# Side-chain replacements in a minibinder for the zinc finger protein 445 SCAN box

The target is the SCAN box domain of mouse zinc finger protein 445. Its site is mostly helical, with hydrophobic side chains interspersed with polar and charged ones.

Target sequence: RQLFRQLRYHESSGPLETLSRLQELCRWWMRPDVLSKAQMLELLVLEQFLSILPGELRTWVQLHCPESGAEVVALLEELQRDL

Starting minibinder, 94 residues: MSEEERQAEIERLEREILRLEIQIYFLMGLQLLAVEDMFRRINEENIAGNDEGLEAFTAGAVREFKAVDAALQEEIEETEEELREAEAALAAVS

All structures and effects on binding described here come from computation, not experiment. Each variant is compared with the parent sequence, the best design so far. Residues belong to the binder unless marked as the target's.

## Glutamine in place of Lys66

Problem: What does glutamine in place of Lys66, on the second helix, do?

Solution: Predicted affinity increases greatly, and this variant becomes the parent sequence. The binder shifts, but neither residue holds a steady contact with the target, so direct contacts do not explain the gain.

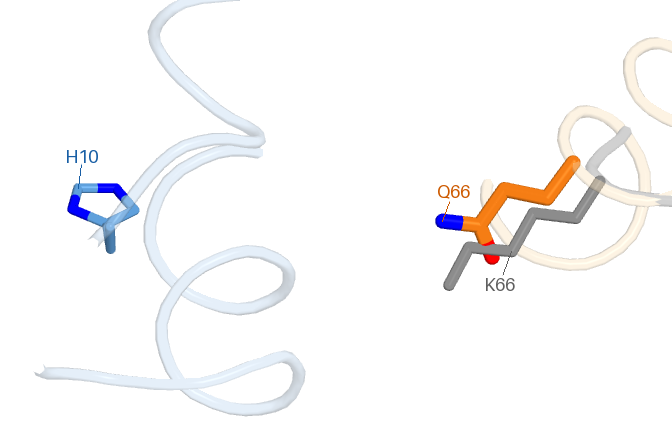
Glutamine replacing Lys66, shown with target His10; the old side chain is gray, the new one orange and the target blue. These views use one predicted model apiece and draw its polar contacts as dashes; only those that persist from model to model count as bonds in the text.

## Isoleucine in place of Tyr25

Problem: How does isoleucine fare in place of Tyr25, on the first helix?

Solution: The variant is a far poorer predicted binder. Tyrosine rests against target Leu53, Pro54 and Leu57; isoleucine, in a shifted pose, trades target Leu53 for Leu7. Ile22 also loses target Leu76, and Met28 loses target Ile52. The broad ring probably helps seat the helix.

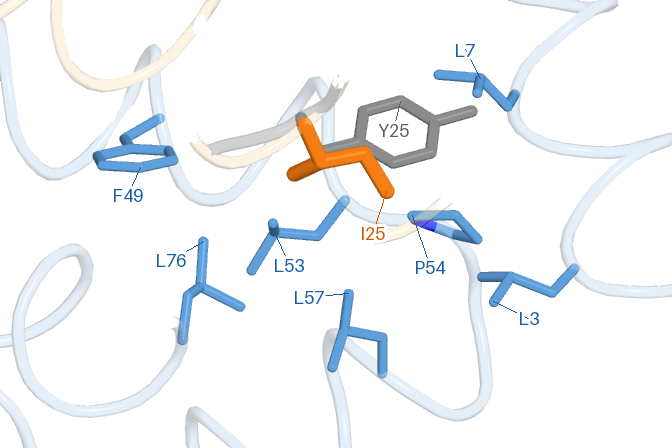
Isoleucine replacing Tyr25 near target Leu7, Leu53, Pro54 and Leu57, with the old binder overlaid on the new pose.

## Valine in place of Ile22, threonine in place of Leu32

Problem: What follows from valine at 22 with threonine at 32?

Solution: Predicted affinity decreases sharply. In the parent sequence, Ile22 meets target Leu76, Leu79 and Gln80, while Leu32 meets target Gln48 and Phe49. The variant cannot be placed reliably. Lost hydrophobic surface at either position could be responsible.

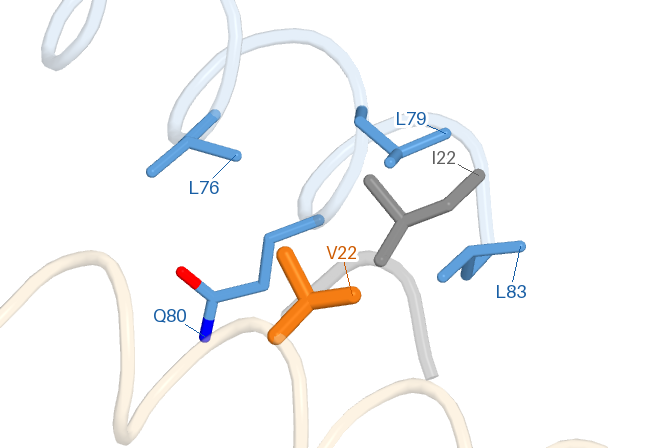
Valine replacing Ile22, with target Leu76, Leu79, Gln80 and Leu83.

## Threonine in place of Arg19

Problem: What happens with threonine in place of Arg19, on the first helix?

Solution: By the model, this variant is much less likely to bind. Arg19 lies against target Gln80 and Leu83, and its backbone hydrogen-bonds to that glutamine. Threonine only grazes them, and Ile22 loses target Leu76 as the pose shifts. Losing this anchoring plausibly explains the drop.

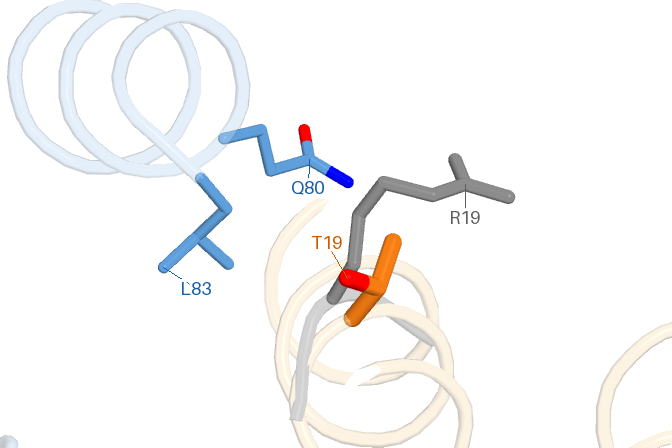
Threonine replacing Arg19, with target Gln80 and Leu83.

## Valine in place of Ala61, tyrosine in place of Phe65

Problem: How do valine at 61 and tyrosine at 65, both on the second helix, perform?

Solution: Predicted affinity is about unchanged, and the parent sequence stays. Neither position had a steady target contact. Tyr65 now hydrogen-bonds to the backbone of target Pro15, and Glu21 forms salt bridges with target Arg5 and Arg8, while Arg19 loses target Leu83. Extra polar contacts need not bring a net gain.

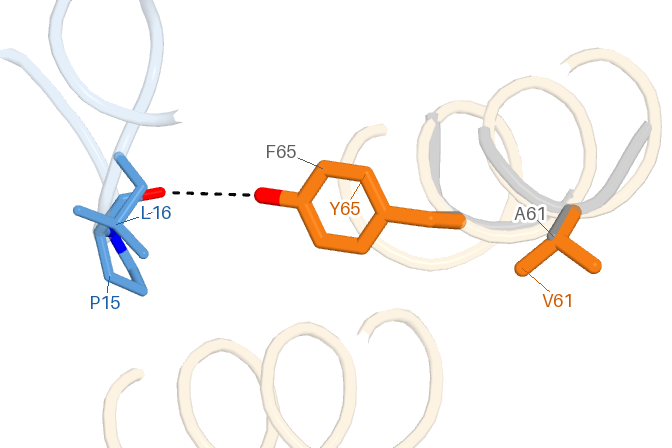
Tyrosine replacing Phe65 and valine replacing Ala61 near target Pro15 and Leu16, with the old binder overlaid.

## Tryptophan in place of Leu30, glutamine in place of Phe65

Problem: What comes of pairing tryptophan at 30 with glutamine at 65?

Solution: The pair makes a much poorer predicted binder. Tryptophan touches target Val73 as leucine did, and Gln65 merely brushes target Gln6 and Arg8. The binder shifts, perhaps to accommodate the bulky ring, though neither replacement is tested alone.

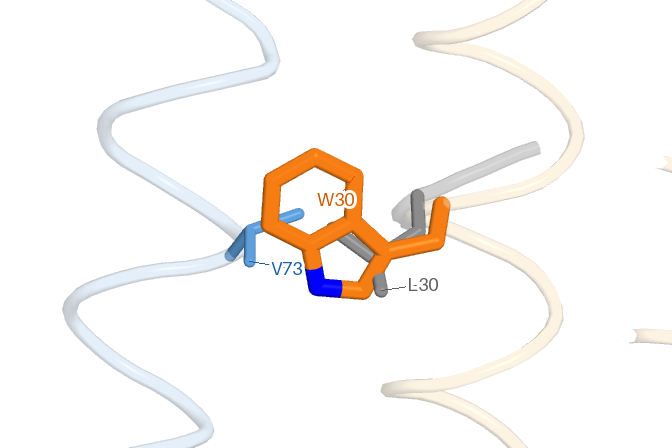
Tryptophan replacing Leu30, with target Val73.

## Tryptophan in place of Arg19, leucines in place of Met28 and Gly29

Problem: What is the effect of tryptophan at 19 with leucines at 28 and 29?

Solution: Predicted affinity decreases greatly, and no dependable pose emerges. In the parent sequence, Arg19 holds target Gln80 and Leu83, Met28 meets target Ile52, and Gly29 skims target Phe49 and Val73. Leucine may not fit where glycine sits, but any of the three could be at fault.

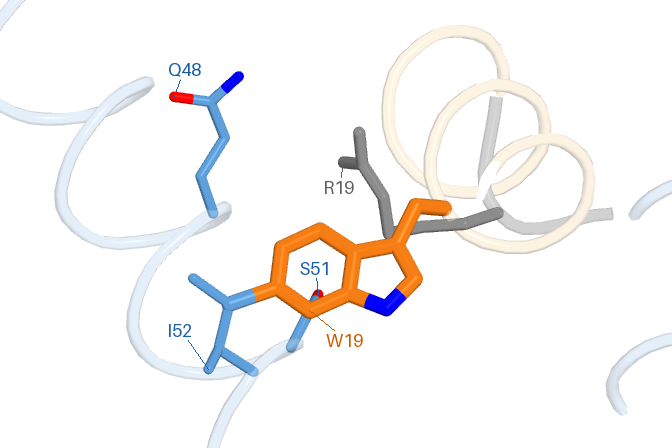
Tryptophan replacing Arg19, with target Gln48, Ser51 and Ile52 and the old binder overlaid.

## Leucine in place of Phe39, glutamate in place of Ile47

Problem: How do leucine at 39 and glutamate at 47, late in the first helix, fare?

Solution: The variant is a poorer predicted binder. Position 39 keeps target Leu41 and exchanges target Cys26 for Gln23. Position 47 gives up hydrophobic contact with target Val34 for a salt bridge to target Lys37, possibly an unfavorable trade.

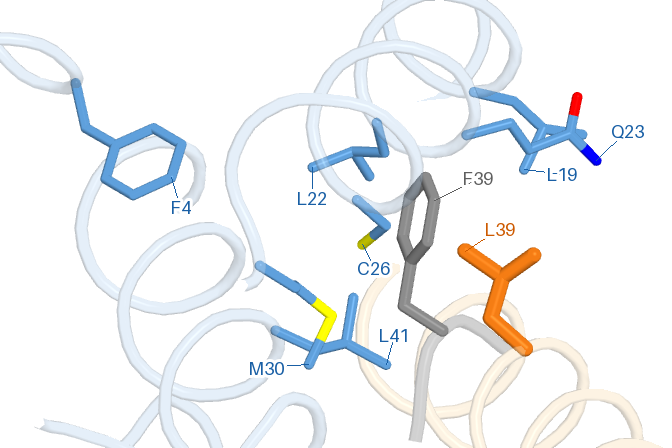
Leucine replacing Phe39, with target residues including Gln23, Cys26 and Leu41.

## Lysine in place of Arg19, isoleucine in place of Phe26, leucine in place of Phe39

Problem: What do lysine at 19, isoleucine at 26 and leucine at 39 do together?

Solution: Predicted affinity increases, and all three enter the parent sequence. Lys19 keeps arginine's contacts and adds a hydrogen bond to the backbone of target Leu83. Position 26 moves from target Val73 to Leu76 while retaining target Glu77, and Leu39 still meets target Leu41. The credit cannot be divided.

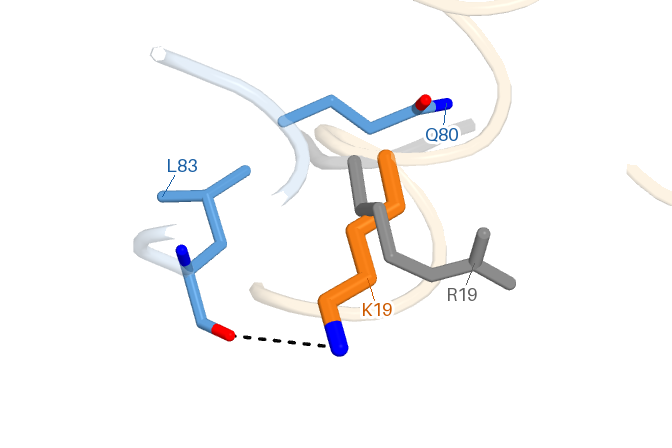
Lysine replacing Arg19, with target Gln80 and Leu83.

## Histidine in place of Ile26, phenylalanine in place of Leu39

Problem: What if histidine occupies 26 and phenylalanine returns to 39?

Solution: The model makes binding far less likely. His26 touches more of the target and hydrogen-bonds to its Glu77, while Phe39 keeps target Leu41. However, Lys19 loses target Gln80 and Ile22 loses target Leu76, suggesting that the polar ring unsettles its neighbors.

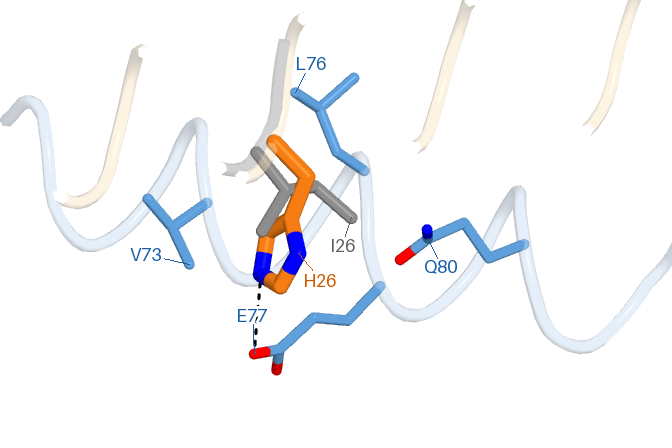
Histidine replacing Ile26, with target Val73, Leu76, Glu77 and Gln80.

## Alanine in place of Val35, isoleucine in place of Asn43

Problem: How does the binder respond to alanine at 35 and isoleucine at 43?

Solution: It is a slightly better predicted binder, and both replacements are carried forward. Position 35 has no steady target contact before or after. Both residues at 43 lean on target Lys37, whose hydrocarbon stem may suit isoleucine better, although either replacement could contribute.

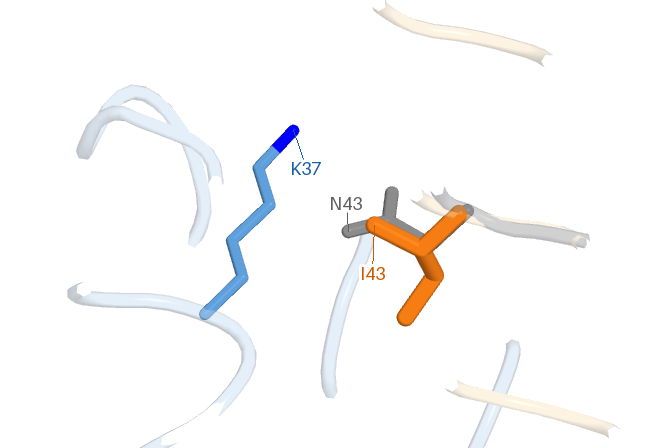
Isoleucine replacing Asn43 beside target Lys37, with the old binder overlaid.

## Valine in place of Met28

Problem: What does valine do in place of Met28?

Solution: Predicted affinity holds about level, so methionine stays. Both side chains reach target Ile52, suggesting that this hydrophobic contact does not need methionine's length.

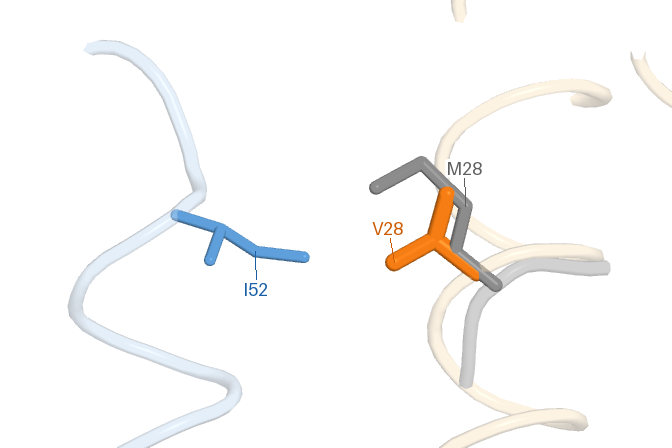
Valine replacing Met28, with target Ile52.

## Tyrosine in place of Leu32

Problem: How does tyrosine compare with Leu32?

Solution: The variant is about as likely to bind, by the model, and is not kept. Tyrosine retains target Gln48 and Phe49 and adds target Ile52. There appears to be room for a ring, but little reward.

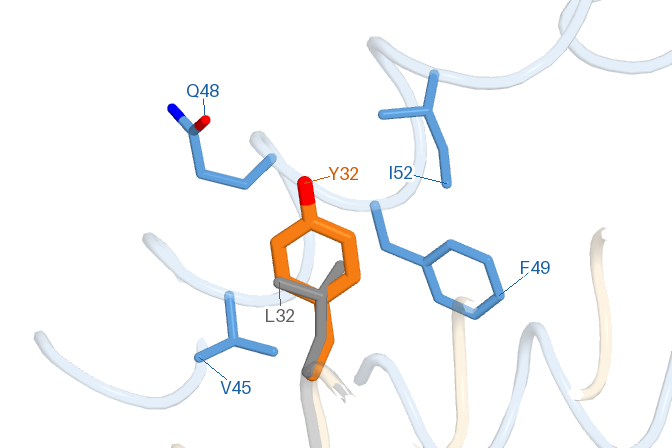
Tyrosine replacing Leu32, with target Val45, Gln48, Phe49 and Ile52.

## Serine in place of Lys19, valine in place of Ile26

Problem: What results from serine at 19 and valine at 26?

Solution: Predicted affinity scarcely moves, and the parent sequence stands. Ser19 loses target Leu83 but hydrogen-bonds to target Gln80 through both backbone and side chain. Val26 keeps target Leu76 and Glu77. Smaller residues seem tolerable when these contacts survive.

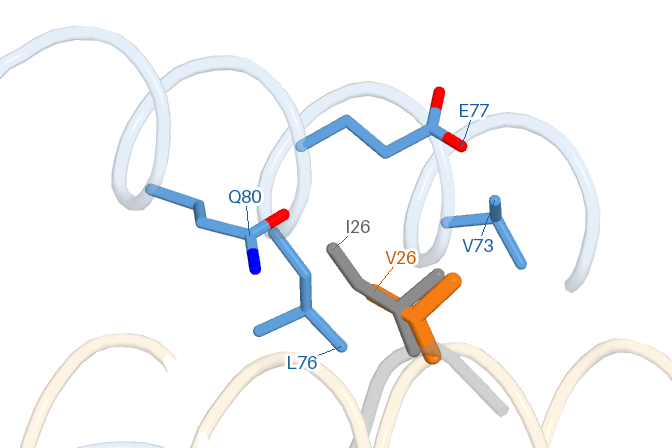
Valine replacing Ile26, with target Val73, Leu76, Glu77 and Gln80.

## Arginines in place of Lys19 and Gln66, glutamine in place of Glu36

Problem: What happens with arginines at 19 and 66 and glutamine at 36?

Solution: This is a comparable predicted binder, and it is not adopted. Gln36 keeps target Leu41 and Val45 while removing a negative charge near target Glu42. Arg19 keeps target Gln80 but loses target Leu83, and position 66 still lacks steady contact. The effects may be small or may cancel.

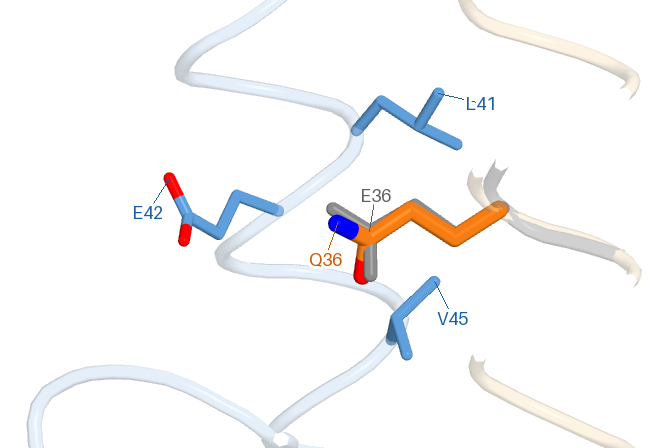
Glutamine replacing Glu36, with target Leu41, Glu42 and Val45.

## The resulting design

The best design carries Lys19, Ile26, Ala35, Leu39, Ile43 and Gln66. It is a far better predicted binder than the start, with a confidently modelled interface.

Final sequence: MSEEERQAEIERLEREILKLEIQIYILMGLQLLAAEDMLRRIIEENIAGNDEGLEAFTAGAVREFQAVDAALQEEIEETEEELREAEAALAAVS

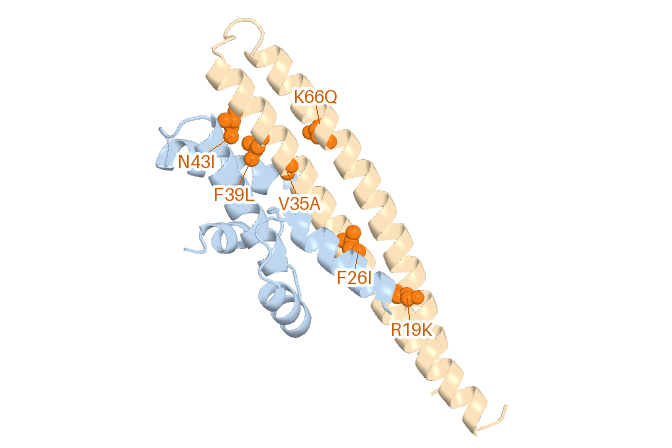
The final complex, with the target pale blue, the binder pale orange and side chains that differ from the start as orange spheres.

## What this target wants

The predictions favor a largely hydrophobic face along the binder's first helix. Ile22 and a branched aliphatic residue at 26 cover target Leu76, while Tyr25 spans target Leu53, Pro54 and Leu57. Position 19 does best when its backbone bond to target Gln80 survives, as it can with lysine, arginine or serine.

Further along, methionine or valine serves at 28, and leucine or tyrosine at 32. Leu30, Leu33, Leu39, Ile43 and Ile47 extend the aliphatic face. Glutamine is favored over lysine at 66, for reasons the contacts leave open.

The predictions argue against threonine at 19 and isoleucine at 25. Less certainly, because these came in combinations, they discourage a smaller residue at 22, histidine at 26, added bulk at 29 or 30, threonine at 32 and glutamate at 47. New polar contacts do not appear to make up for a loosened hold on target Leu76 and Gln80.